# Designing a nanobody against Clonorchis sinensis cathepsin E

The target was cathepsin E from Clonorchis sinensis.

Target sequence: MLGVYNPRVNLPAFGDGHLGLGHPDVERKLTDFSILDVMSSNNMINYKRFTLFCVCSTHRNNLEPDARIVFGSHASVNPRAFHMVPLVAFRGSWKLHILSLGTPTGPISQRLLVGMLDSTSWLSKLSVAHAETVNTGLGAQKSGNLYVVDCNRMDQMPILRIALDGAQFDLHPRAYIQQDVVEGRMRCFSSIVPDPAVKSGGMILGMTFMEHFIITFDQQQRKMGFQQRVC

Starting nanobody, numbered sequentially along the chain: QVQLQESGGGLVQAGGSLRLSCAASAAIPDGISMGWYRQAPGKERAAAAAAFGGGSSVAADSVKGRFTISRDNAKNTVYLQMNSLKPEDTAVYYCAALGVYPDEDDYWGQGTQVTVSS

All structures and binding outcomes here are computed predictions, with no experimental measurements behind them.

## 1. Ser33Trp + Ala50Tyr

Variant Ser33Trp + Ala50Tyr had a far lower predicted affinity than the starting design, which remained the parent sequence (the best design so far). The binder's Ser33, in CDR1, had grazed target His97, Leu112 and Val114, while Ala50, in CDR2, had packed against target Leu112. The variant could not be placed reliably on the target. Two aromatic rings may have overcrowded this patch, although neither mutation was tested alone.

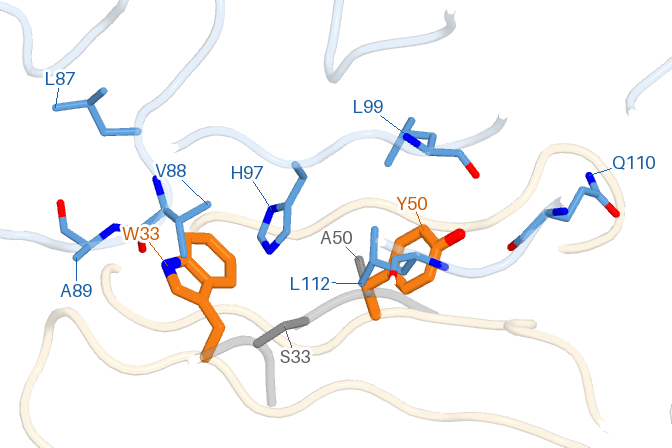
Ser33Trp + Ala50Tyr laid onto the earlier pose near target His97 and Leu112, with old side chains gray, new ones orange and target residues blue. Throughout, dashed lines are the polar contacts of just the one model drawn; the discussion ignores those that don't recur across predictions.

## 2. Gly53Asp

With Gly53Asp in place, the binder was predicted to fall far short of the parent sequence. Gly53, in CDR2, had lightly touched target Leu87 and Val88, and its replacement left no dependable pose. Glycine permits close approach and unusual backbone angles, so aspartate may have strained the loop or pushed a charge against nonpolar surface. The mutation was dropped.

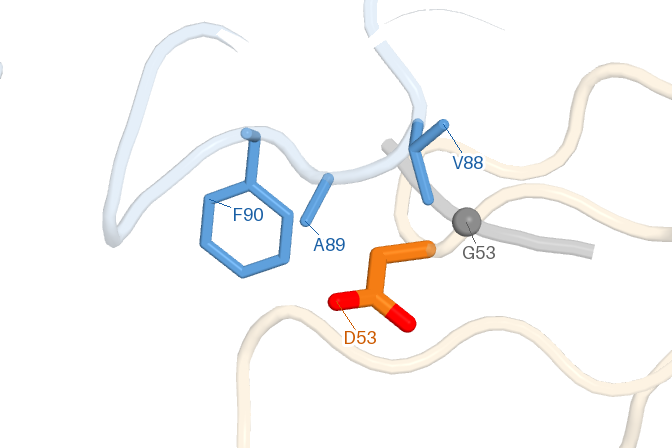
Gly53Asp beside target Val88, Ala89 and Phe90.

## 3. Tyr101Ile

In the Tyr101Ile variant, predicted recognition of the target was about the same. Tyr101, in CDR3, had packed against target Pro24, Lys95 and Met116, whereas isoleucine only skimmed Met116 and Lys199.

The pose shifted, separating the binder's Ala50 from target Leu112 and its Val100 from target Gly202. In exchange, binder Tyr37 and Phe52 settled against target Arg111 and Val88, respectively, and binder Ala47 formed a backbone hydrogen bond with target Gln110. Gains and losses apparently balanced, and the parent sequence was kept.

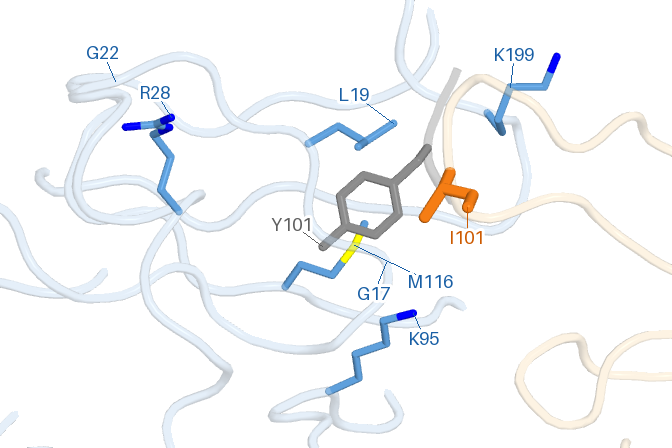
Tyr101Ile near target Lys95, Met116 and Lys199.

## 4. Phe52Ala + Glu104Asp

In the Phe52Ala + Glu104Asp variant, predicted recognition improved over the parent sequence. Phe52, in CDR2, had made no consistent target contact, but alanine packed against target Val88. In CDR3, Glu104 had only brushed target Lys95 and Lys199, whereas Asp104 made a hydrogen bond to Lys199 involving the backbone.

Elsewhere, binder Asp30 packed against target Phe90 and hydrogen-bonded to its backbone, and binder Ser56 bonded to target His97. Shorter side chains may have let both loops sit closer, but their contributions could not be separated. This variant became the parent sequence.

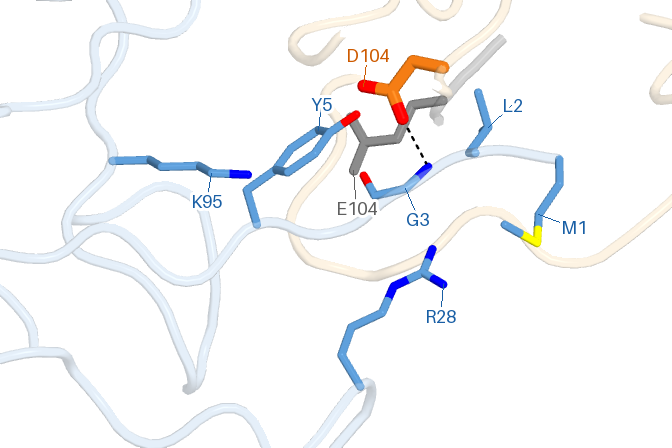
Glu104Asp with target Tyr5, Arg28 and Lys95.

## 5. Ser57Thr + Val100Gly

Ser57Thr + Val100Gly was predicted to enhance affinity. Position 57, in CDR2, made only glancing contact with target Asp165 as either residue. Val100, in CDR3, had packed against target Val114 and Met116 and shared a backbone hydrogen bond with Lys199. Glycine merely grazed target Val114 and Gly201 through Met203.

As the pose shifted, binder Asp104 and Asp105 formed salt bridges with target Lys95 and Lys199, respectively, and binder Gly99 gained a backbone hydrogen bond to Lys95. The binder lost its hydrogen bonds from Ser56 to His97 and from Asp104 to Lys199, along with Val58's packing on Leu112. A more flexible CDR3 may have allowed the charges to pair, though neither mutation was isolated. Both were carried forward.

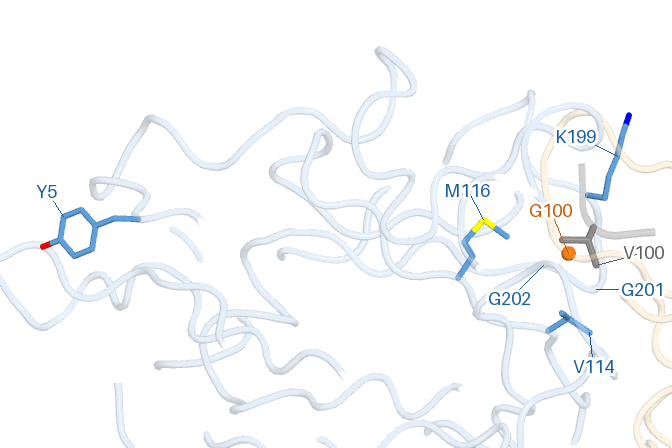
Val100Gly near target Val114, Met116, Lys199 and Gly201.

## 6. Gly54Asp

The bottom line on Gly54Asp was improved predicted binding. Gly54, in CDR2, had shared a backbone hydrogen bond with target Val88, whereas aspartate lay loosely against target Pro86 and Lys223. The lysine might have attracted the new negative charge, but no salt bridge appeared.

The benefit may instead have come from neighboring residues. Binder Gly53 gained a backbone hydrogen bond with target Leu87, Ala50 packed against target His97, and Ala52 moved from target Val88 to Pro86. Binder Ser56 and Leu98 lost their packing on target Pro86 and Gly201, respectively. This variant became the parent sequence.

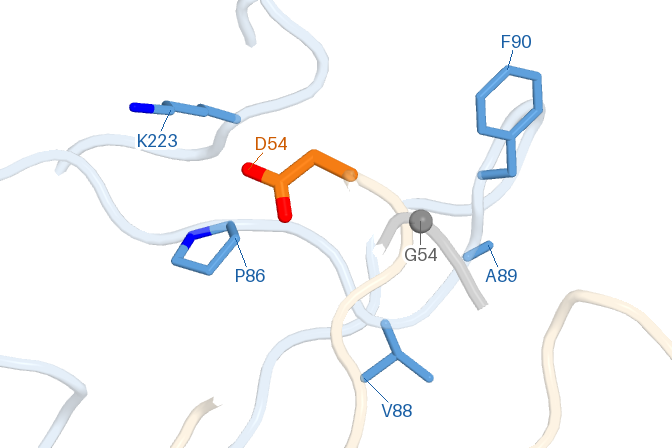
Gly54Asp near target Pro86, Val88 and Lys223.

## 7. Asp103Trp

Variant Asp103Trp had a much lower predicted affinity than the parent sequence and was discarded. Asp103, in CDR3, had just reached target Arg28, while tryptophan packed against target Pro24 and Met116. In the shifted pose, binder Leu98 gained packing on target Leu112 and Val114, and binder Pro102 on Met116.

However, binder Asp30 lost its packing on target Ala89 and Phe90 and its hydrogen bond to the Phe90 backbone. New hydrophobic contact at one loop apparently could not repay the loss of an anchor at another.

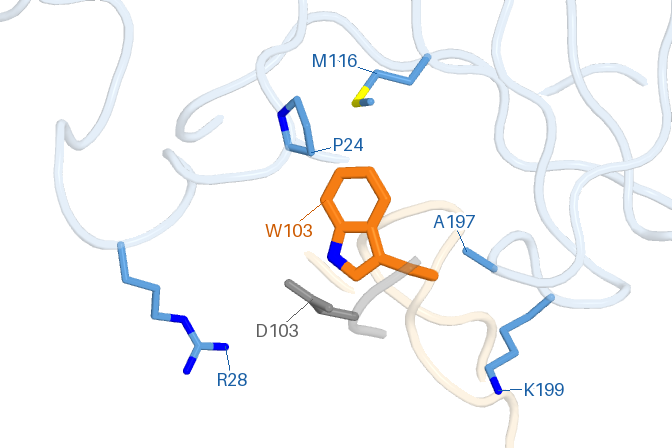
Asp103Trp near target Pro24, Arg28 and Met116.

## 8. Val58Ala

With Val58Ala in place, the binder was predicted to underperform the parent sequence by a wide margin. Val58, in CDR2, had rested on target His97, Leu99 and Asp165. Alanine gave no trustworthy pose, suggesting that valine's branched side chain was needed to fill this patch. Valine was retained.

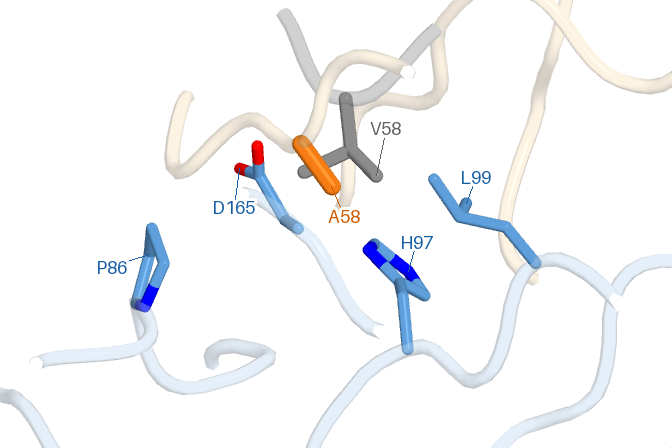
Val58Ala beside target His97, Leu99 and Asp165.

## 9. Val58Ala + Tyr101Trp

In the Val58Ala + Tyr101Trp variant, predicted recognition was far poorer, and the parent sequence stood. Binder Val58 had packed on target His97, Leu99 and Asp165, and binder Tyr101 on target Met116 and Ile204. No reliable complex emerged. Since Val58Ala alone had done the same, this showed only that tryptophan did not rescue it.

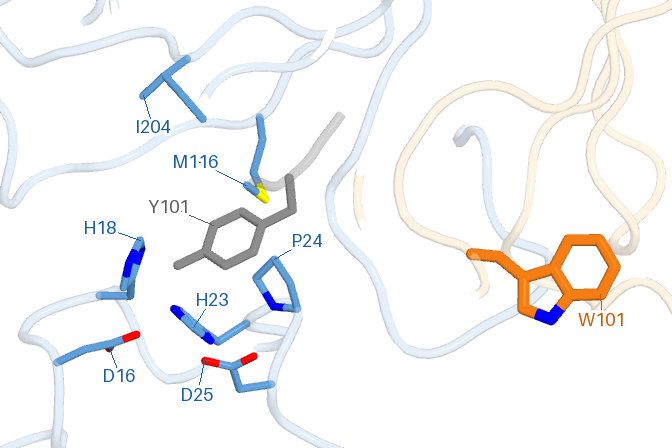
Tyr101Trp laid onto the earlier pose near target Pro24, Met116 and Ile204.

## 10. Pro102Leu + Asp106Tyr

In the Pro102Leu + Asp106Tyr variant, predicted recognition fell well below that of the parent sequence. In CDR3, Pro102 had packed against target Ala197, while Asp106 had hydrogen-bonded to target Ser200 and to the backbone of Ser200 and Gly201. The variant's placement was uncertain. Losing either proline's rigidity or aspartate's compact hydrogen-bond acceptor could have unsettled the loop. Neither mutation was kept.

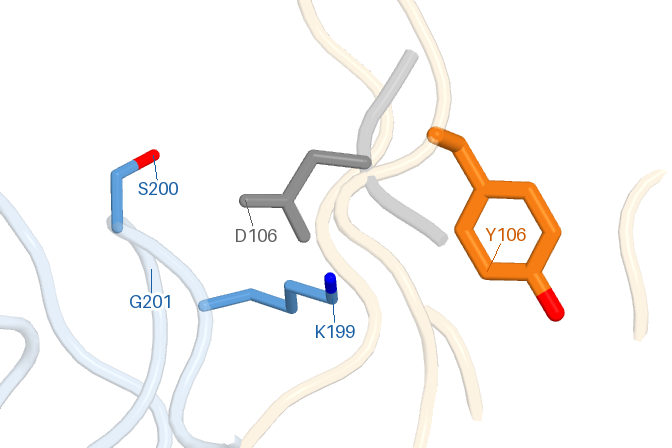
Asp106Tyr beside target Lys199, Ser200 and Gly201.

## 11. Leu98Asn + Tyr101Trp

Leu98Asn + Tyr101Trp was predicted to reduce affinity sharply and was set aside. Leu98, in CDR3, had lightly contacted target Leu112, Val114 and Gly201, and binder Tyr101 had packed on target Met116 and Ile204. No credible pose remained. Polar asparagine may have suited its nonpolar surroundings poorly, or tryptophan may have been too large.

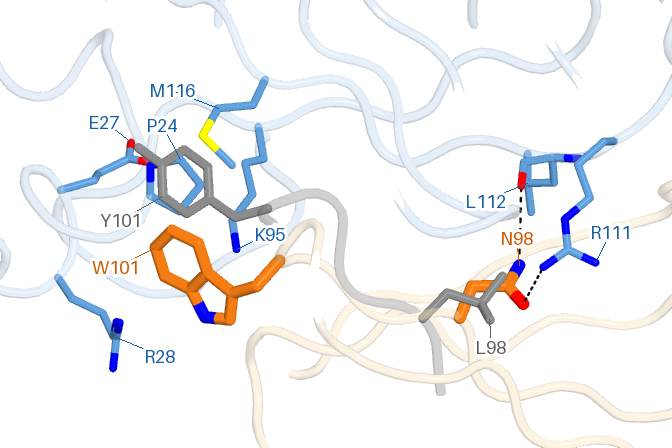
Leu98Asn + Tyr101Trp with target Pro24, Lys95, Leu112 and Met116.

## 12. Leu98Asn + Asp103Thr

The bottom line on Leu98Asn + Asp103Thr was much poorer predicted binding, leaving the parent sequence unchanged. Binder Leu98 had only skimmed target Leu112, Val114 and Gly201, as Asp103 had target Arg28. Such light contacts did not explain why the variant lacked a dependable pose. Suspicion fell on the recurring Leu98Asn, but both replacements of Asp103 had also removed a negative charge near the target arginine.

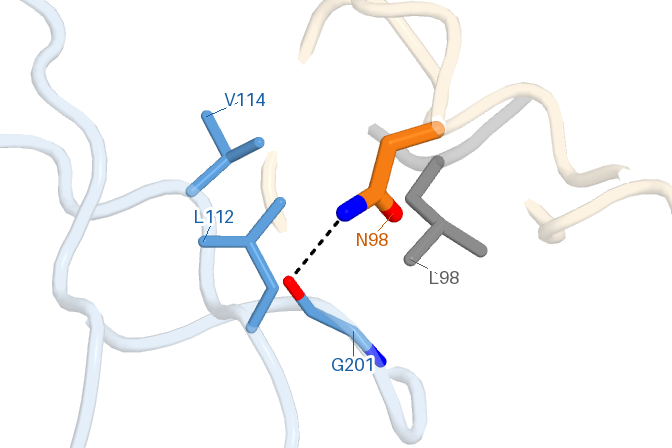
Leu98Asn beside target Leu112, Val114 and Gly201.

## 13. Gly31Asp + Val58Ala

Variant Gly31Asp + Val58Ala had a far lower predicted affinity than the parent sequence and was not carried forward. Gly31, in CDR1, had made a backbone hydrogen bond to target Lys95, and binder Val58 had covered target His97, Leu99 and Asp165. The complex could not be modelled with confidence. Val58Ala was enough to account for this, so the effect of Gly31Asp remained unknown.

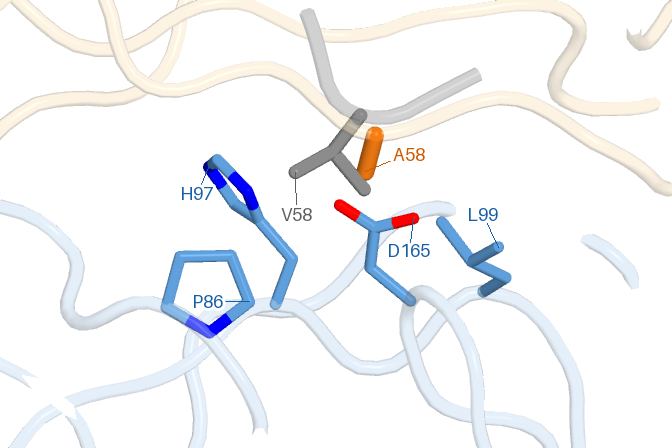
Val58Ala with target Pro86, His97, Leu99 and Asp165.

## 14. Ser33Phe + Ala59Met

With Ser33Phe + Ala59Met in place, the binder was predicted to do much worse than the parent sequence, which was retained. Binder Ser33 had packed against target His97 and hydrogen-bonded to it, while Ala59, in CDR2, had grazed target Leu99. No convincing pose was found. Phenylalanine lacks serine's hydroxyl and may have crowded the histidine, although the longer methionine could also have interfered.

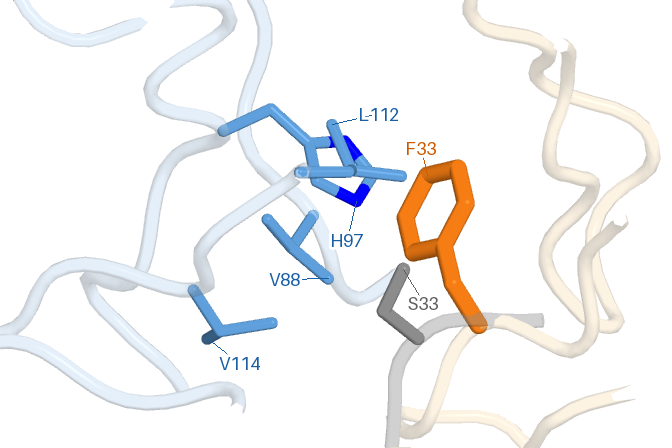
Ser33Phe near target His97, Leu112 and Val114.

## What the target wanted from a binder

The best design came from variant 6 and carried Phe52Ala + Gly54Asp + Ser57Thr + Val100Gly + Glu104Asp. Its interface was modelled with confidence, and it was predicted to bind far better than the starting design.

Final sequence: QVQLQESGGGLVQAGGSLRLSCAASAAIPDGISMGWYRQAPGKERAAAAAAAGDGSTVAADSVKGRFTISRDNAKNTVYLQMNSLKPEDTAVYYCAALGGYPDDDDYWGQGTQVTVSS

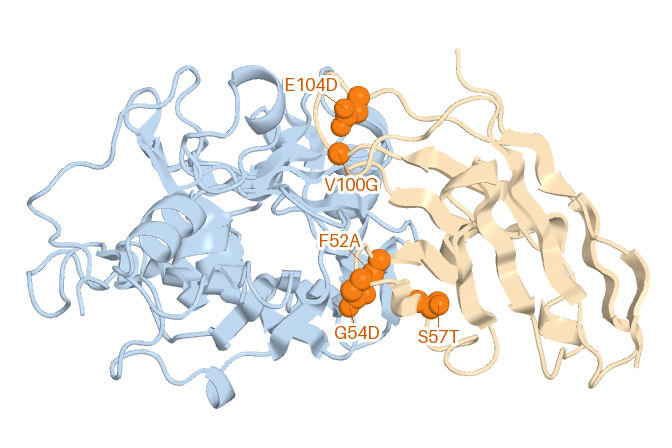
The final complex, with the target pale blue, the binder pale orange and the side chains that differ from the start shown as orange spheres.

Around target His97, Leu99 and Leu112, the predictions favored a close fit of compact binder side chains: a hydrogen-bonding serine at 33, alanine at 50 and branched valine at 58. The framework extended this surface, with Tyr37, Ala46 and Ala47 meeting target Gln110 or Leu112, and Lys64 forming a salt bridge with target Asp165.

Along target Pro86 through Arg91, they favored close approach to the backbone. Binder Ala52 packed on Pro86, Gly53 bonded to Leu87 and Val88, and Asp30 bonded to Phe90 and Arg91. Aspartate was beneficial at binder position 54.

In CDR3, they favored aspartates at 104 and 105 for target Lys95 and Lys199, and at 106 for target Ser200 and Gly201, in a loop with glycine at 100. Binder Tyr101 and Pro102 supplied nonpolar packing on target Met116, Ile204 and Ala197, although isoleucine had been tolerated at 101 in the starting design.

The predictions argued most clearly against Gly53Asp, Val58Ala and Asp103Trp, each tested alone. On weaker evidence from paired mutations, they also discouraged aromatic residues at binder positions 33 and 50, asparagine at 98, and replacing Pro102 and Asp106 together.